User: The surface this nanobody covers is made of helices, loops and a short stretch of strand on a nucleotidyltransferase domain-containing protein from Cysteiniphilum.

Target sequence: MLLRDKDHKLLVVLANNTIKTPCEIWVYGSRVDGSAHEASDLDLVIRSHDLKPLHTSELQAFKEAIQISNIPILVQVLDWARIPKVFHENILKRYAILKPLS

Starting nanobody: EVQLVESGGGLVQPGGSLRLSCVGSGRTSSIDGGGWYRQAPGQEPEFLARIYPDDATYYADSVKGRFTISRDLAKSTVYLQMDYLKPEDTAVYYCNAHIRGSFGDAWGQGTQVTVSS

Backbone model:
């Protein structure tokens, strides 16, 4: 996964501060398939422990925390439970774990 | 609950244009921002464009300069103008939107775009 270590650590801290529901966060897309460069978007999907939708307040708080941070790339954040079901199959083919379940 | 409906997909020749629409339903719905993704067969979903409440826009590199996102707040509609289409733009296109006062992001069911001669 192409991601600066300090950005990885910061994203985990921001997630822990804003999402209290136990969850795992996956990276998918170009940063896990070898096609990314330094300025590529970071594609994230959040999976709550029971795979139910996150409360909107938690998701929004995480997105806002990322927005005001100094992470220099665009970070796209999806909720696994809310995205179209047809997205799941292809994300499952290739992903990396940004934040393990906690 | 707000539902989104995409429209404007279809078959187009390479080099052609299409305009996609994403309409929020509900008497009190108000889209304050939105985005477009696409998924081709066997491919992961790809972010394309986003428009924020302050009219700031962002585009994926693959579509920058060819696609334009816009919105009409009075109609609760987000648009994607797609110009100079290529065969690799063939996919199902999905909109998502944040609805003011909503407790979550809404997604449409998708509209097929096929670019073929």
């Amino acid at each position: 996964m192409l991601l600066r270590d300090k950005d990885h650590k910061l994203l985990v801290v921001l997630a822990n501060n804003t999402i209290k529901t136990p969850c795992e966060i996956w990276v998918y897309g170009s940063r896990v398939d070898g096609s990314a460069h330094e300025a590529s978007d970071l594609d994230l999907v959040i999976r709550s422990h029971d795979l139910k939708p996150l409360h909107t307040s938690e998701l929004q708080a995480f997105k806002e925390a990322i927005q005001i941070s100094n992470i220099p790339i665009l970070v796209q954040v999806l909720d696994w439970a809310r995205i179209p079901k047809v997205f799941h199959e292809n994300i499952l083919k290739r992903y990396a774990i940004l934040k393990p379940l906690s | 609950e707000v539902q989104l409906v995409e429209s404007g997909g279809g078959l187009v020749q390479p080099g052609g244009s299409l305009r996609l629409s994403c309409v929020g339903s509900g008497r009190t719905s108000s889209i304050d921002g939105g985005g477009w993704y696409r998924q081709a067969p066997g491919q992961e979903p790809e972010f394309l464009a986003r428009i924020y409440p302050d009219d700031a826009t962002y585009y994926a590199d693959s579509v920058k300069g060819r696609f334009t996102i816009s919105r009409d707040l009075a109609k609760s509609t987000v648009y994607l103008q797609m110009d100079y289409l290529k065969p690799e733009d063939t996919a199902v296109y999905y909109c998502n939107a944040h609805i003011r006062g909503s407790f979550g992001d809404a997604w449409g069911q998708g509209t097929q775009v096929t670019v073929s001669s």

How do they meet?

Model: Largely through the binder's framework. Numbering sequentially along each chain, binder P45, Y94 and W107 gather around target F87, binder Y37 and F47 meet target Q76, and binder Q39 hydrogen-bonds to target N90. The CDR2 and CDR3 loops add contacts nearby. All structures and binding changes here come from computer prediction, not from the lab.

User: The starting design is the first baseline. Its Y58 in CDR2 rests on target L74. In CDR3, the F103 backbone hydrogen-bonds to target T56, and D105 forms a salt bridge with target K63. Is Y58R/F103I/D105G predicted to be deleterious to binding?

Model: Yes, severely. The variant has no reliable placement on the target, so new contacts cannot be read. Glycine removes the charge that paired with target K63, but any of the three substitutions could be responsible.

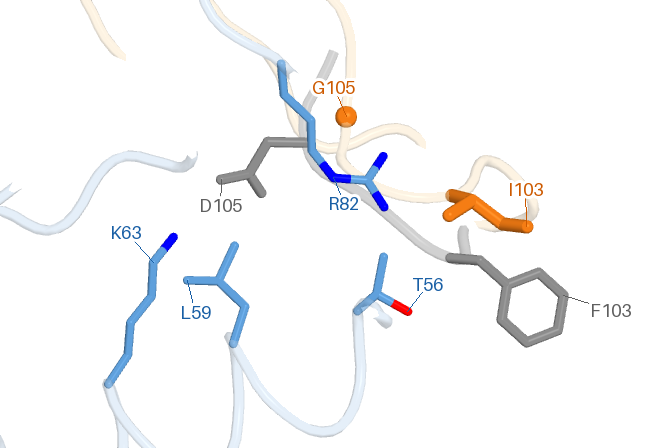
F103I and D105G near target T56, L59, K63 and R82, with old side chains gray, new ones orange and target residues blue. Throughout, dashed lines are the polar contacts of just the one model drawn; some don't hold up in repeat predictions, and the text doesn't count them.

User: Binder G104, like F103, bonds to target T56 through its backbone. With F103I/G104Y/D105R, is predicted binding tightened or loosened?

Model: Greatly loosened, by the look of it, and the binding position becomes uncertain. Arginine may repel target K63, though its effect is not separated from the others.

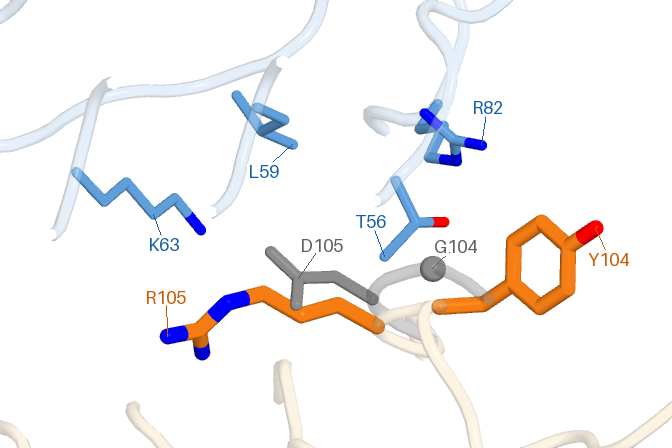
G104Y and D105R, laid onto the baseline's pose, near target T56, L59, K63 and R82.

User: If you tried D105S alone, replacing the binder's partner for target K63, what would you anticipate?

Model: A large predicted decline, with no dependable model of the complex. This isolates the aspartate as important. Serine is polar but shorter and uncharged, so the carboxylate probably matters.

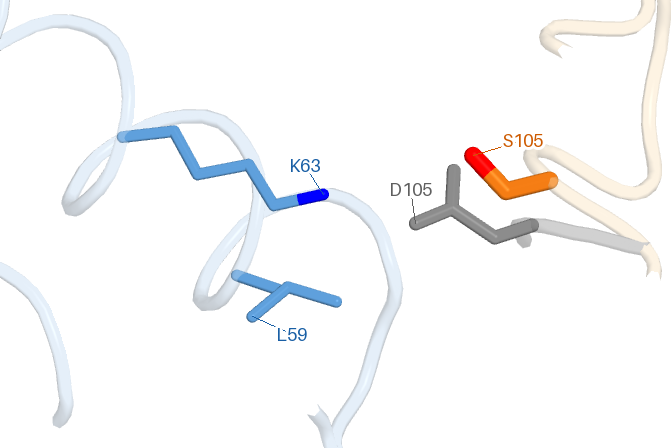
D105S, laid onto the baseline's pose, near target L59 and K63.

User: Binder S102 has no consistent contact, while F103 and D105 reach target T56 and K63. Does S102F/F103Y/D105N weaken the modelled interaction?

Model: Yes, drastically, and the nanobody finds no settled position. Asparagine keeps aspartate's shape without its charge, which might explain it, but the new aromatic residues could also contribute.

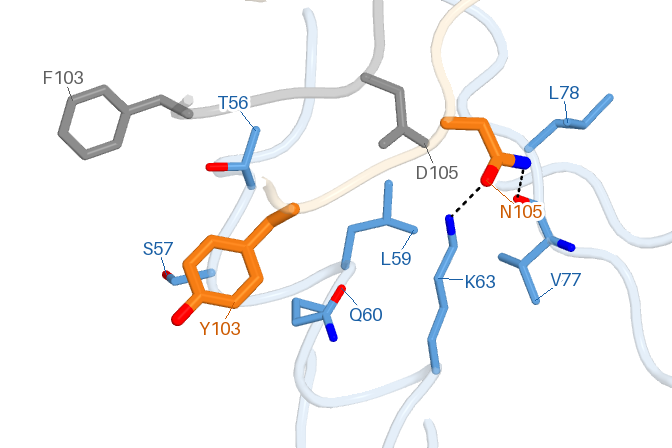
D105N and F103Y near target T56, L59, Q60 and K63.

User: In the binder, Y52 grazes target Q67, Y58 lies against target L74, and S102 has no regular partner. Is Y52W/Y58R/S102Y expected to be deleterious?

Model: Yes, it is predicted to bind less well. Binder R58 stays against target L74 and gains a salt bridge with target D41, but W52 and Y102 hold no lasting contact, and the binder's G104 loses its bond to target T56. The new charge pair apparently cannot offset the costs.

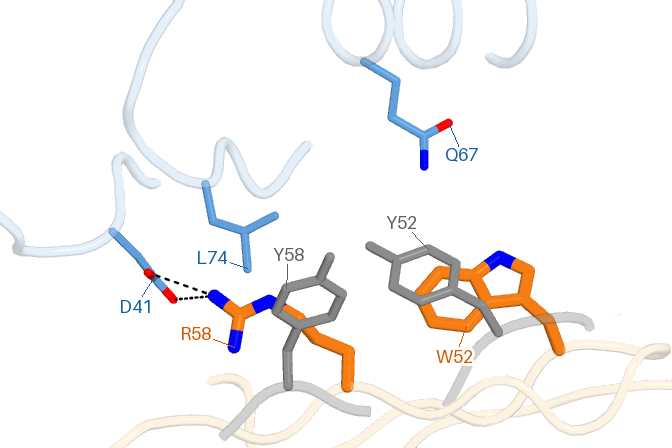
Y58R and Y52W near target D41, Q67 and L74.

User: Binder D55 and A56 in CDR2 make no steady contact, whereas D105 pairs with target K63. Does D55G/A56D/D105S tighten or loosen predicted binding?

Model: It seems to loosen it greatly, leaving no trustworthy pose. D105S did that alone, so the CDR2 substitutions offer no evident rescue, and their own effect is unknown.

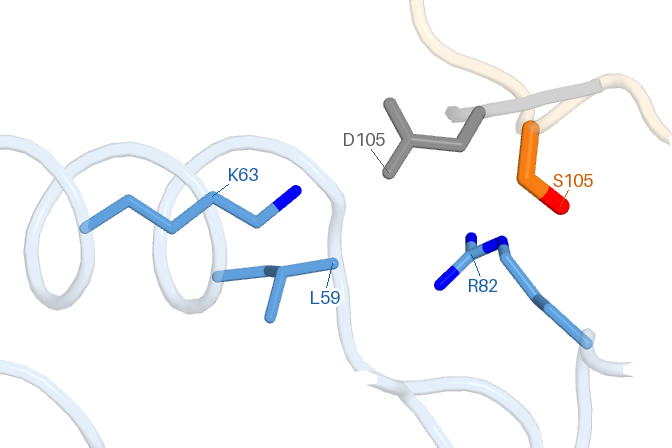
D105S, laid onto the baseline's pose, near target L59, K63 and R82.

User: Binder F103 holds target T56 by its backbone. What would you anticipate from F103N?

Model: Essentially no change in predicted binding, so the baseline stays. Binder N103 only brushes target T56 and R82. The aromatic ring seems to add little that a small polar side chain cannot replace.

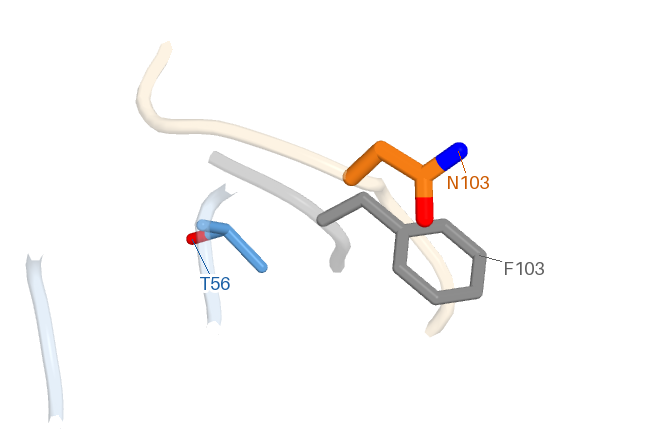
F103N beside target T56.

User: Binder Y52 makes only glancing contact with target Q67. Does Y52F weaken the predicted interaction?

Model: Yes, sharply, and the complex is no longer modelled with confidence. Only a hydroxyl is removed. A polar group may be useful here, but so faint a contact does not explain so large a loss.

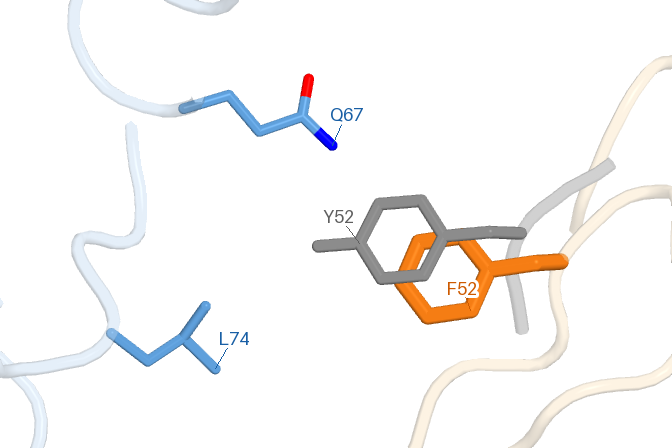
Y52F near target Q67 and L74.

User: Is G104D, at the binder glycine whose backbone bonds to target T56, predicted to be deleterious?

Model: Yes, strongly, with no credible pose. A further negative charge directly beside binder D105 may unsettle the loop, though there are no contacts to confirm that.

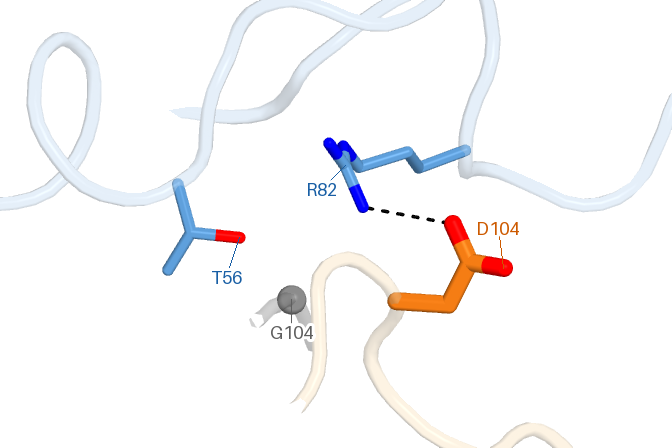
G104D near target T56 and R82.

User: Binder R50 in CDR2 lightly touches target Q76. With R50L, is modelled binding tightened or loosened?

Model: Loosened, it appears. Leucine also just reaches target Q76. Binder Q39 and Y52 gain contact with target V86 and Q67 respectively, but the hydrogen bonds from binder Q39 to target N90 and binder G104 to target T56 disappear. The long, polar arginine may help seat the whole binder.

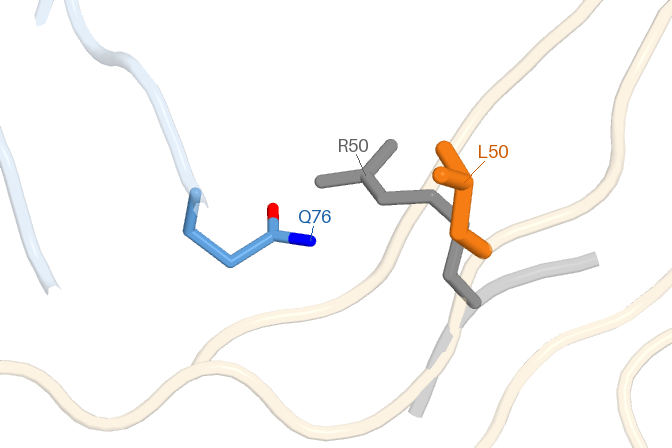
R50L beside target Q76.

User: If you tried D105Y, putting a ring where the binder pairs with target K63, what would you expect?

Model: A steep decline in predicted binding, and no reliable placement. A large aromatic fails just as small serine did, suggesting a need for aspartate itself.

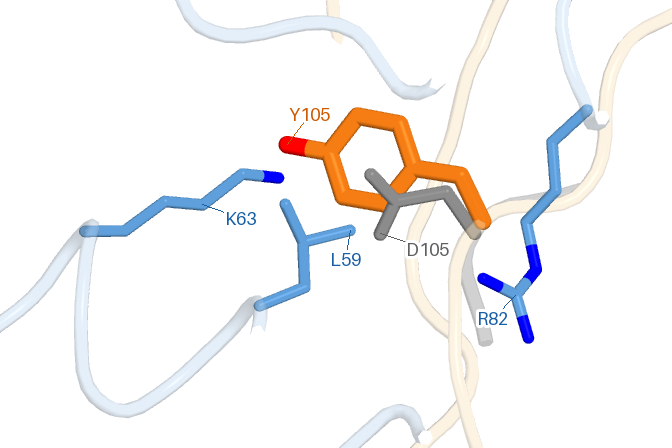
D105Y, laid onto the baseline's pose, near target L59, K63 and R82.

User: Binder Y52 skims target Q67, S102 lacks a stable contact, and the F103 backbone bonds to target T56. Does Y52R/S102W/F103D weaken the modelled interaction?

Model: No, it is predicted to tighten, and this variant becomes the baseline. Binder R52 hydrogen-bonds to target Q67. Binder D103 bonds to target T56, including its backbone, and uses its own backbone to bond to target R82. W102 has no consistent partner. The polar residues plausibly suit these polar surroundings, but no substitution can be credited alone.

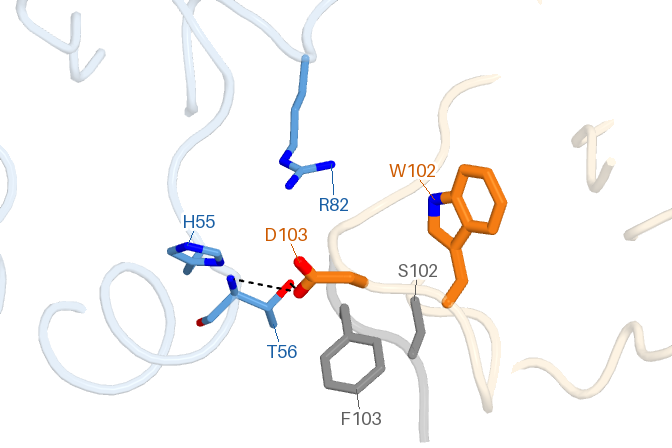
F103D and S102W near target H55, T56 and R82.

User: In this baseline, binder G104 still has its backbone bond to target T56. Is G104L predicted to be deleterious?

Model: No, it is predicted to be advantageous, and it joins the baseline. Binder L104 only skims target T56 and R82. Its neighbor D103 trades its earlier bonds for one from its own backbone to target T56. The contacts do not readily explain the gain, though leucine may restrict the loop more than glycine without adding aspartate's charge.

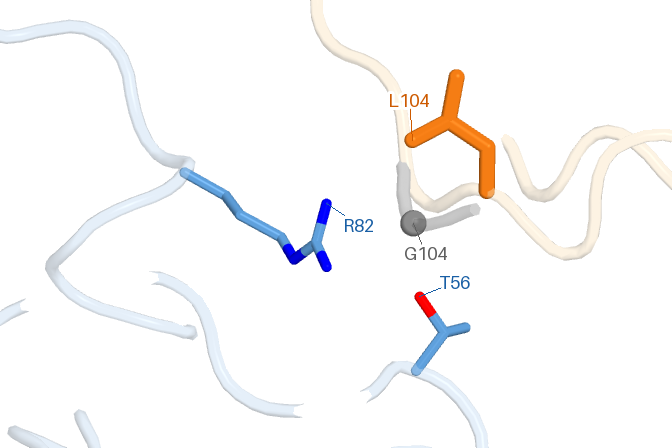
G104L near target T56 and R82.

User: Binder R50 now hydrogen-bonds to target Q76, Y58 bonds to target Q67 while resting on L74, and L104 grazes target T56 and R82. With R50M/Y58R/L104P, is predicted binding tightened or loosened?

Model: Loosened, by the look of it. Binder P104 settles against target R82 and R58 stays on target L74, but the bond to Q67 goes, and M50 keeps no steady contact. Losing those hydrogen bonds to the target's glutamines is a plausible cause, although proline could also distort the loop.

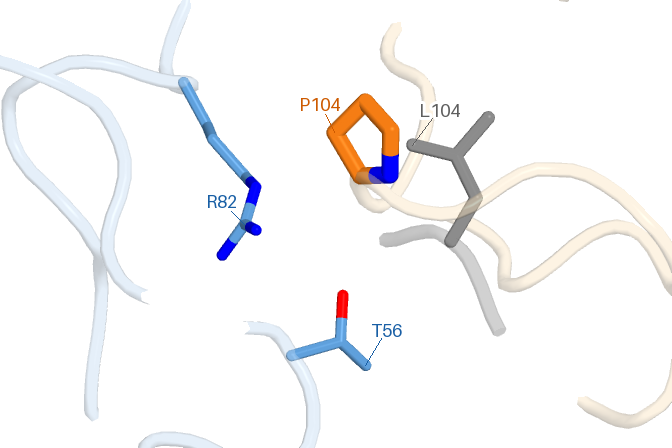
L104P near target T56 and R82.

User: Binder D103 sits against target T56 and bonds to it through the backbone. What would you anticipate from D103Y?

Model: A large predicted decline. Tyrosine keeps the backbone bond but loses the close fit against target T56. In this loop, a compact polar side chain seems to suit the site much better than a ring.

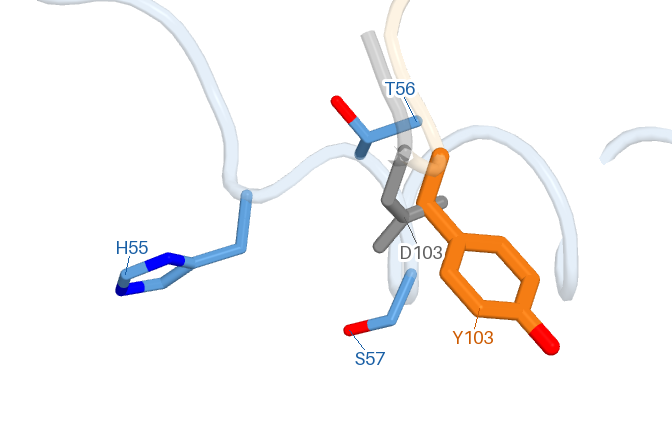
D103Y near target H55, T56 and S57.

User: Binder Y58 bonds to target Q67 and leans on L74. Does Y58W weaken the predicted interaction?

Model: Yes, it weakens it. Tryptophan makes only faint contact with either, although binder F47 gains contact with target L74. Tyrosine probably fits because it combines a ring for the leucine with a hydroxyl for the glutamine.

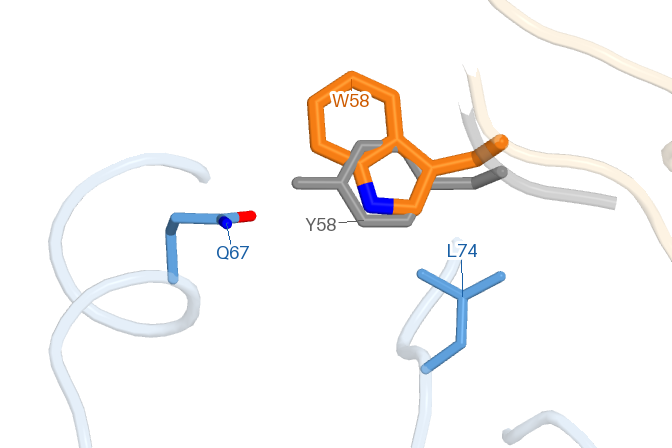
Y58W near target Q67 and L74.

User: In the baseline, binder R52 forms a salt bridge with target E64, D103 holds target T56, and D105 lies against target L59. Is R52Y/D103F/D105R expected to be deleterious?

Model: Yes, severely, and the predicted pose becomes unreliable. The variant removes the partner for target E64, returns a ring to binder position 103 and reverses the charge at 105. Each could plausibly hurt.

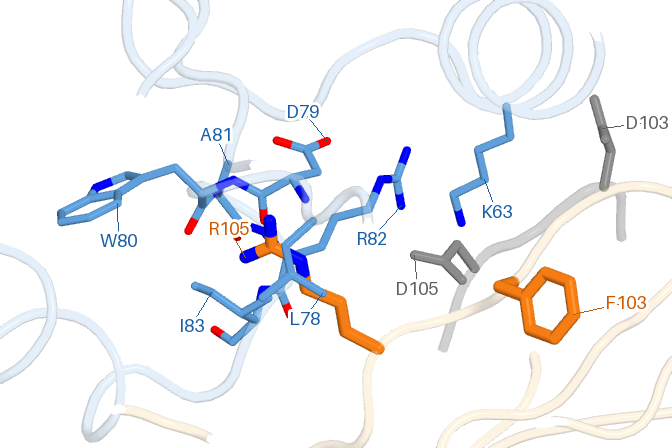
D105R and D103F, laid onto the baseline's pose, near target K63, L78 and R82.

User: With binder R52 paired to target E64, W102 without a regular contact and D103 on target T56, does R52Y/W102S/D103L tighten or loosen predicted binding?

Model: It appears to loosen it greatly. Binder Y52 and S102 make no lasting contact, L103 rests on target T56 without the backbone bond, and binder W107 loses target R82. Binder D105 regains its salt bridge with target K63, so that pairing alone is not enough. The lost polar contacts at 52 and 103 may be the cause.

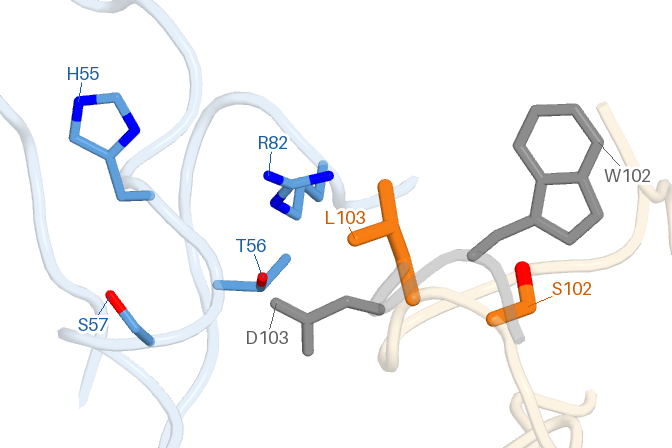
D103L and W102S near target H55, T56, S57 and R82.

User: Which design comes out best?

Model: The one carrying Y52R/S102W/F103D/G104L. It is predicted to bind far better than the start, with a confidently modelled interface.

Its sequence is: EVQLVESGGGLVQPGGSLRLSCVGSGRTSSIDGGGWYRQAPGQEPEFLARIRPDDATYYADSVKGRFTISRDLAKSTVYLQMDYLKPEDTAVYYCNAHIRGWDLDAWGQGTQVTVSS

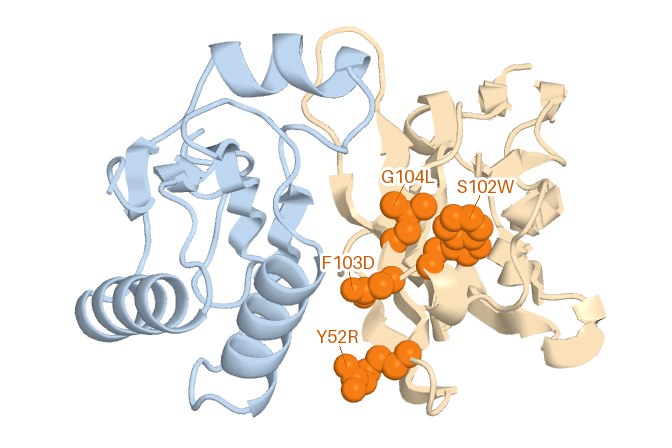
The final complex, with the target pale blue, the binder pale orange and side chains that differ from the start as orange spheres.

User: What does this target want from a binder?

Model: The predicted core is a hydrophobic framework patch. Binder Y37, P45, Y94 and W107 together cover target Y28, L78, I83, P84, F87 and I91, while binder Q39 and Q43 bond to target N90. No variant tests these positions.

In CDR2, the predictions favor side chains that reach polar partners: R50 for target Q76, R52 for target E64, and Y58 for target Q67 and L74. In CDR3, they favor compact D103 at target T56, uncharged L104, and D105 near target L59 and K63. Every variant replacing binder D105 fares far worse, even though the best design lacks its salt bridge. The separate contributions of R52 and W102 remain unknown.

The predictions argue against replacing binder D105, and against nonpolar side chains at 50, phenylalanine at 52, tryptophan at 58, aspartate at 104, or bulky replacements for D103.